# An antibody Fv against a LytR/CpsA/Psr C-terminal domain

A lone arginine, flanked by acidic side chains and small hydrophobic patches, marked this site on the LytR/CpsA/Psr regulator C-terminal domain-containing protein from Actinomycetes. All structures and binding effects described here were computed, not measured.

Target sequence: MPRTSIPVTKLSDAGVVDPVEQNGDPVNQHALANTGKTVLRVRNAHATLARTLTLVTPVTVGGKAVADTVVSVPATSTRTFGDLSRALYGTNVPVDVETSGLKLVAFEP

Starting Fv: VH: QVQLVQSGAEVKKPGASVKVSCKAFGYFGSIPYMHWVRQAPGQGLEWVGWIDIKSGDTNYAQKFQGRVTMTRDTSISTAYMELSRLRSDDTAVYYCARQHYKYQYLDIWGQGTMVTVSS VL: DIQMTQSPSSVSASVGDRVTIACRASESIDDELNWYQQRPGKAPQLLIYAAMALKSGVPSRFSGSGSGTDFTLTINSLQPEDFATYYCQQKEKDPLTFGGGTKLEIK

Modelled complex:
Amino acid sequence: MPRTSIPVTKLSDAGVVDPVEQNGDPVNQHALANTGKTVLRVRNAHATLARTLTLVTPVTVGGKAVADTVVSVPATSTRTFGDLSRALYGTNVPVDVETSGLKLVAFEP
Amino acid sequence: QVQLVQSGAEVKKPGASVKVSCKAFGYFGSIPYMHWVRQAPGQGLEWVGWIDIKSGDTNYAQKFQGRVTMTRDTSISTAYMELSRLRSDDTAVYYCARQHYKYQYLDIWGQGTMVTVSS
Amino acid sequence: DIQMTQSPSSVSASVGDRVTIACRASESIDDELNWYQQRPGKAPQLLIYAAMALKSGVPSRFSGSGSGTDFTLTINSLQPEDFATYYCQQKEKDPLTFGGGTKLEIK
């Protein structure tokens, strides 16, 4: 099954209207187009429990897999990811969500 | 691939304690939480609690609070559950189960340990 | 605590049949529901997580549906290895709770 794309909003010095959050899709999971400057904002809508977001690292170093970036997002909080180097994450980052309660927004400067 | 192998069956008298071990074969450090779930004969599944393998922090179901202690020894890739002041209604198969580090479901289970409490 | 109610408690079916098992939560659990299969004398095995997501390696004849309080496991074209007990389980909040189980028996 193909991954659900995360819409990326281009920022400008005129400002942009905050885009509508995308619900996490744990059935298909996600893909994020990555320029190396792409920013991913993740909000956990769960009232009391942390939920896990994973940035999958498809590359190898010395023939060994690089560990995925696995982040526990606390209840009712937001975590913002940047510095997604294309050497580690590539141009199309697989993003795995534990639940649809993780709400996703992406930006590009 | 991680495999979980539990200690053998135990027969205990009321008032005693039992300590069940769960040894991981494969990479133990990839397990964020180890859960314990029990099943009385002919009954459904009942959650006992979890232990955070990295920190040693625990969370127990209220009904076991004060009687259960979960520990781990990372040097031998083993988690433990100890249940004290045993009663006949503690007779069950006790399972350990790995919480998947990405998706947080219980994907790998031990074979189960039968604990029989009889006078 | 969130109570999970499964129905039916048992069902008889033949190889090749389609079977549907229901699970109801006492309060909304969004998509925070897992389905497990337990063969006699064996540990449970995960089939479905997040209500609808198939675990890697699970045959496509298994499917899940629902959100909120009402959930369904469907098995299309039953195989001999599918005769087992099935449990739903919520992870919306601790303590984790399971449904009472549905035993699927060969007719």

Binder residues carry H: (heavy chain) or L: (light chain), and target residues have no prefix. Numbering is sequential along each chain.

That arginine, R51, sat on a strand and formed a salt bridge with L:E32, while nearby E98 paired with L:K91. CDR-H3 lay across strand residues T52, T54, V70 and D96, and CDR-L2 rested on the loop at P26 and V27. Each step modified the best design so far, called the template.

## Step 1: H:Y103R + L:K91Y

H:Y103 in CDR-H3 packed against D96 and hydrogen-bonded to it. L:K91 in CDR-L3 paired with E98 and made a backbone hydrogen bond to R51. Together, the substitutions were predicted to be highly detrimental to binding. The variant could not be placed reliably on the target. Losing the E98 salt bridge may have contributed, but the two effects could not be separated.

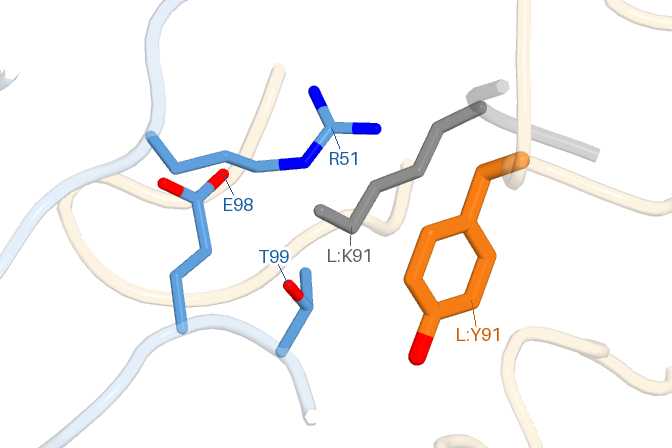
L:K91Y beside R51, E98 and T99, with the old side chain gray, the new one orange and target residues blue. In every panel, a dashed line is a polar contact in that particular model; the text follows the consensus of the predictions, so the two can differ.

## Step 2: L:D31Y

L:D31 in CDR-L1 hydrogen-bonded to loop residues T99 and S100, including the S100 backbone. With tyrosine there, the modelled interaction was severely undermined. No dependable binding geometry emerged. A bulky ring probably could not replace a short hydrogen-bond acceptor against this loop.

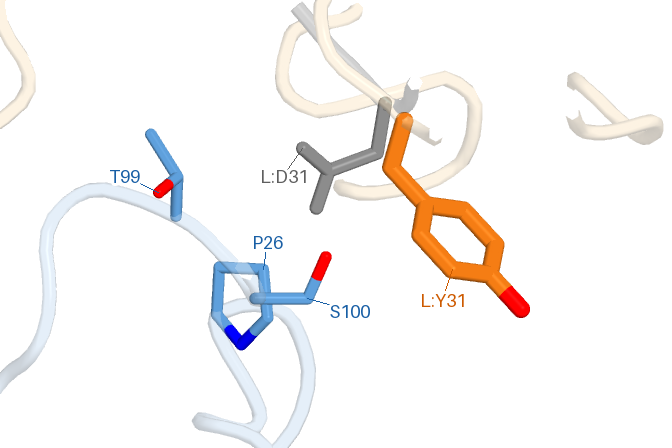
L:D31Y with P26, T99 and S100.

## Step 3: H:Y101H + H:Q104R

In CDR-H3, H:Y101 rested on V70, while H:Q104 hydrogen-bonded to T52 and lay against E98. The variant's affinity was estimated to be higher than the template's, and both substitutions were carried forward. H:H101 stayed on V70. H:R104 formed a salt bridge with E98 and a hydrogen bond to the A50 backbone. That pairing plausibly outweighed repulsion from nearby R51, although neither substitution was tested alone.

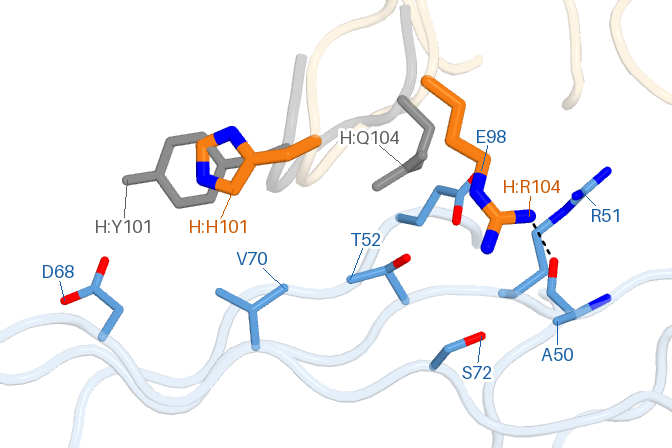
H:Y101H + H:Q104R among A50, R51, T52, V70 and E98.

## Step 4: H:R104Y

Tyrosine replaced the arginine that engaged E98 and the A50 backbone. In the prediction, this variant performed worse than the template. H:Y104 reached L49 and made a backbone hydrogen bond to E98, but the salt bridge disappeared, as did H:H101's contact with V70 and H:Y103's bond to D96. The new packing apparently could not repay those losses.

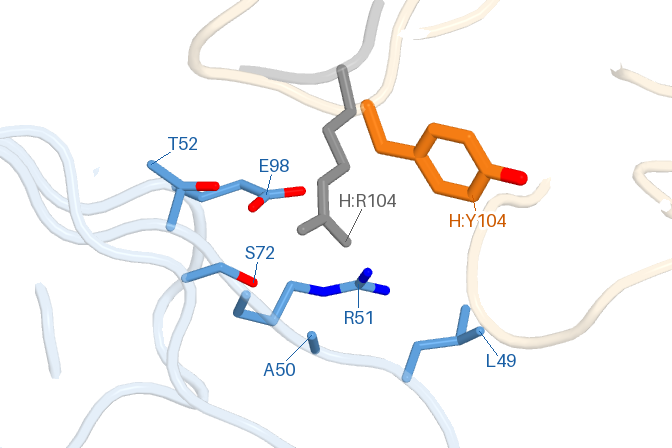
H:R104Y near L49, A50, R51 and E98.

## Step 5: H:R104S + L:D31N

H:R104 paired with E98, while L:D31 lay against T99 and S100 and hydrogen-bonded to the latter. Carrying both substitutions, the binder was greatly impaired in predicted binding. Serine touched E98 without a salt bridge, and asparagine still bonded to S100 but no longer to its backbone. Both changes may have loosened the hold on this loop, in unknown proportions.

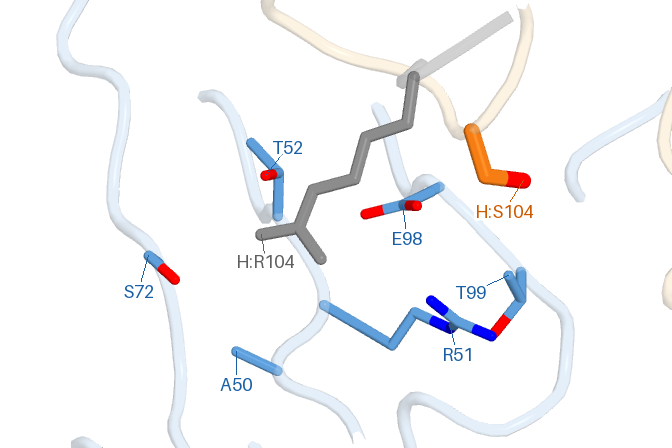
H:R104S with A50, R51, E98 and T99.

## Step 6: H:H101I

H:H101 sat against V70. Isoleucine was predicted to be beneficial for binding, and it entered the template. It touched the same valine, so the contacts alone did not explain the gain. A branched aliphatic side chain may simply have suited that nonpolar surface better than a polar imidazole.

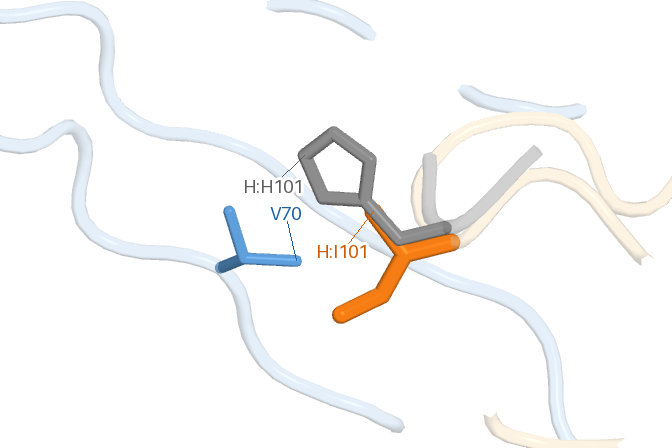
H:H101I beside V70.

## Step 7: L:E32Y + L:A53L

L:E32 in CDR-L1 paired with R51 and hydrogen-bonded to T99, and L:A53 in CDR-L2 touched V27. These substitutions sharply undermined the computed interaction. The variant's placement was too uncertain to assign contacts. Removing R51's charge partner was a plausible cause, but so was crowding at V27.

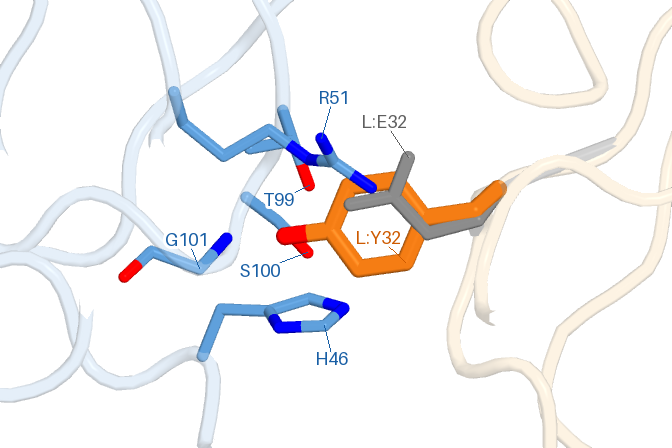
L:E32Y, laid onto the earlier design's pose, with H46, R51, T99 and S100.

## Step 8: L:K93Q

L:K93 in CDR-L3 only grazed L49. The variant's affinity was estimated to be close to that of the template, which was retained. Glutamine made equally marginal contact, suggesting that the charge at this position mattered little.

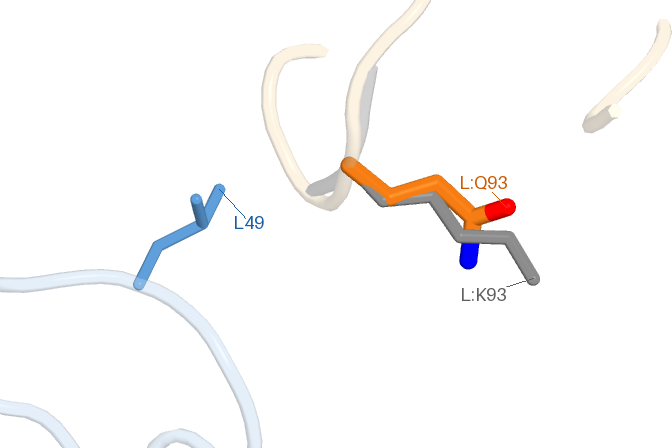
L:K93Q near L49.

## Step 9: H:R104K

In the current template, H:R104 paired with E98 and hydrogen-bonded to T52, S72 and the A50 backbone. The lysine variant was predicted to perform on par with it, and arginine stayed. Lysine kept the salt bridge and the A50 bond but gave up T52 and S72, while L:D31 lost its bond to T99. A positive charge reaching E98 therefore seemed more important than arginine's additional hydrogen bonds.

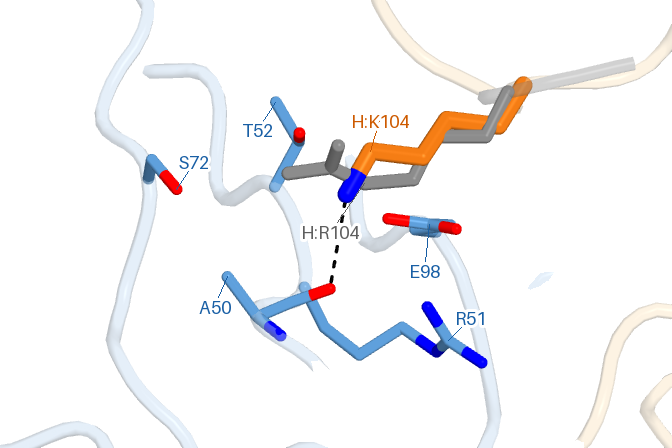
H:R104K among A50, R51, T52, S72 and E98.

## Step 10: H:R104Y

Tyrosine again replaced the arginine contacting A50, T52, S72 and E98, now with H:I101 present. Carrying it, the binder was severely impaired in modelled binding. As in step 4, the ring lay on L49 and a backbone hydrogen bond to E98 formed, while the salt bridge and H:Y103's bond to D96 were lost. The repetition supported a preference for a cation here.

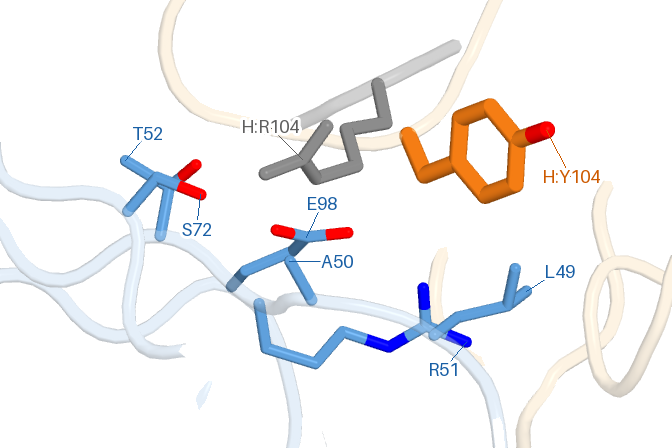
H:R104Y with L49, T52, S72 and E98.

## Step 11: L:E92I

L:E92 in CDR-L3 lay against the target's H46 and made a backbone hydrogen bond to it. Isoleucine was predicted to be detrimental to binding. It preserved the packing but not the bond, and L:D31's bond to T99 also went. Since step 9 had tolerated the latter loss, the likelier cause lay at H46, where a branched side chain may have shifted the backbone.

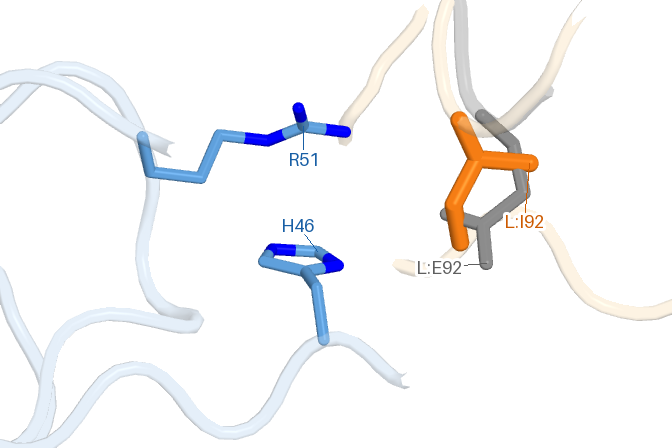
L:E92I beside H46 and R51.

## Step 12: H:Y103V

H:Y103 hydrogen-bonded to D96. With valine in its place, the predicted interaction was badly weakened. H:V103 touched E98 instead, and neighbouring H:R104 lost its E98 salt bridge and its bonds to T52 and S72. The tyrosine thus appeared both to engage D96 and to help position the arginine.

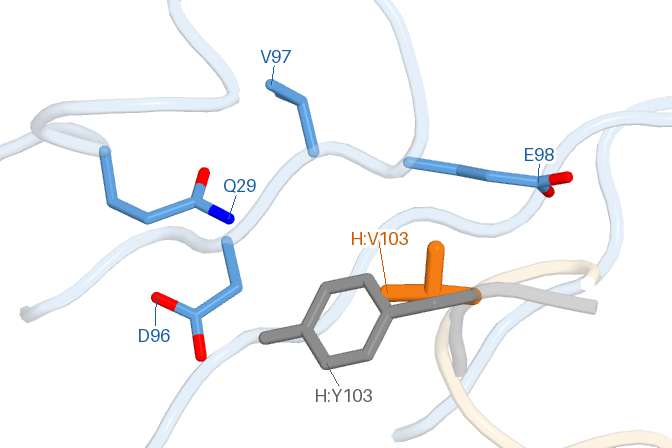
H:Y103V with Q29, D96, V97 and E98.

## Step 13: H:Y103W + L:D31N

H:Y103 bonded to D96, and L:D31 to T99 and S100. The variant's affinity was estimated to be lower than the template's. Tryptophan covered D96 and E98 without the hydrogen bond, and asparagine merely brushed P26 and V27. L:D30 picked up a bond to S100, but light-chain packing against V27 and H46 diminished. Lost hydrogen bonds at either substituted position could have explained the decline.

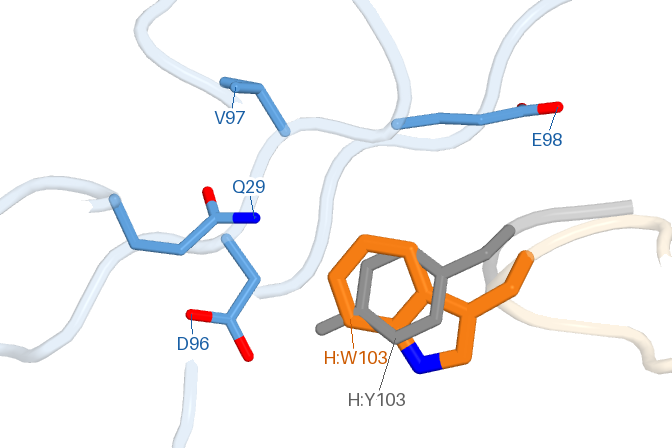
H:Y103W near Q29, D96, V97 and E98.

## Step 14: L:K91E

L:K91 paired with E98 while sitting close to the like-charged R51. In the computation, the glutamate variant performed far worse than the template. No trustworthy complex was obtained. Although an acid might have complemented R51, it probably turned attraction to E98 into repulsion, in a region that already held L:E32.

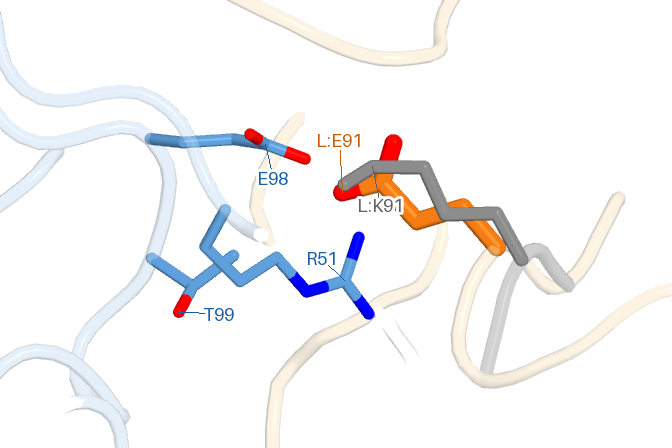
L:K91E with R51, E98 and T99.

## Step 15: L:D94L

L:D94 in CDR-L3 had no consistent contact with the target. Carrying leucine there, the binder was improved in predicted binding, and the substitution was kept. L:L94 packed against L49, probably burying nonpolar loop surface that aspartate had left unused.

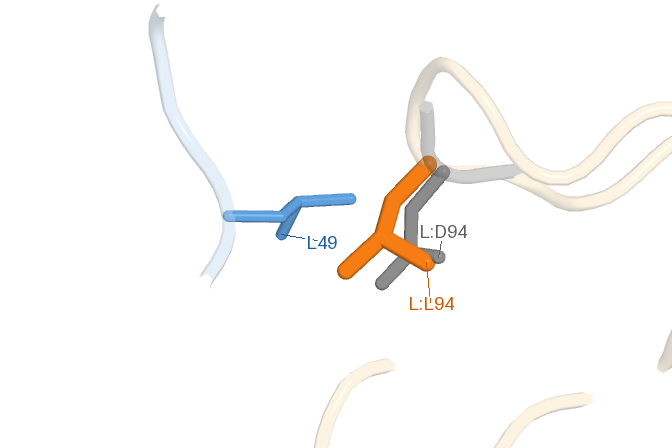
L:D94L beside L49.

## The resulting design and the site's preferences

The best design carried H:Y101I + H:Q104R + L:D94L. Its predicted binding was far better than that of the starting Fv, and its interface was modelled with confidence.

Final Fv: VH: QVQLVQSGAEVKKPGASVKVSCKAFGYFGSIPYMHWVRQAPGQGLEWVGWIDIKSGDTNYAQKFQGRVTMTRDTSISTAYMELSRLRSDDTAVYYCARQHIKYRYLDIWGQGTMVTVSS VL: DIQMTQSPSSVSASVGDRVTIACRASESIDDELNWYQQRPGKAPQLLIYAAMALKSGVPSRFSGSGSGTDFTLTINSLQPEDFATYYCQQKEKLPLTFGGGTKLEIK

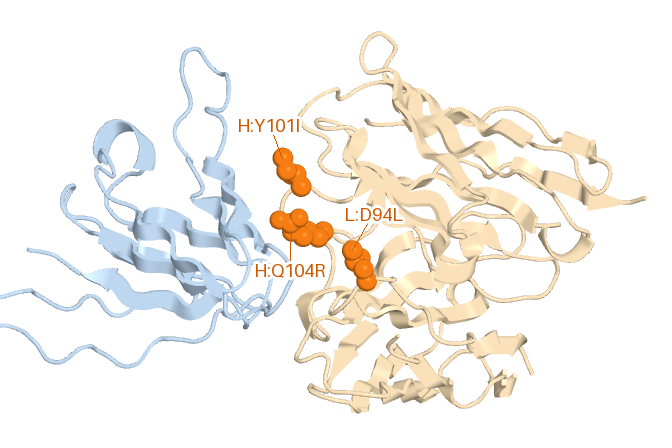
The whole final complex, with the target pale blue, the binder pale orange and the side chains that differ from the start as orange spheres.

The predictions favored a polar core built around E98, with lysine at L:91 and either arginine or lysine at H:104, despite the proximity of R51. They also favored tyrosine at H:103 for D96, aspartate at L:31 for T99 and S100, and glutamate over isoleucine at L:92 for H46. L:E32 paired with R51 and H:K102 with D96, though the former was never changed alone and the latter was never changed at all.

Around that core, the predictions preferred aliphatic side chains facing nonpolar residues: isoleucine at H:101 for V70 and leucine at L:94 for L49. L:93 tolerated glutamine. The changes to avoid, by these predictions, were removing or reversing the positive charges facing E98 and trading the core's hydrogen bonds for aromatic or aliphatic packing.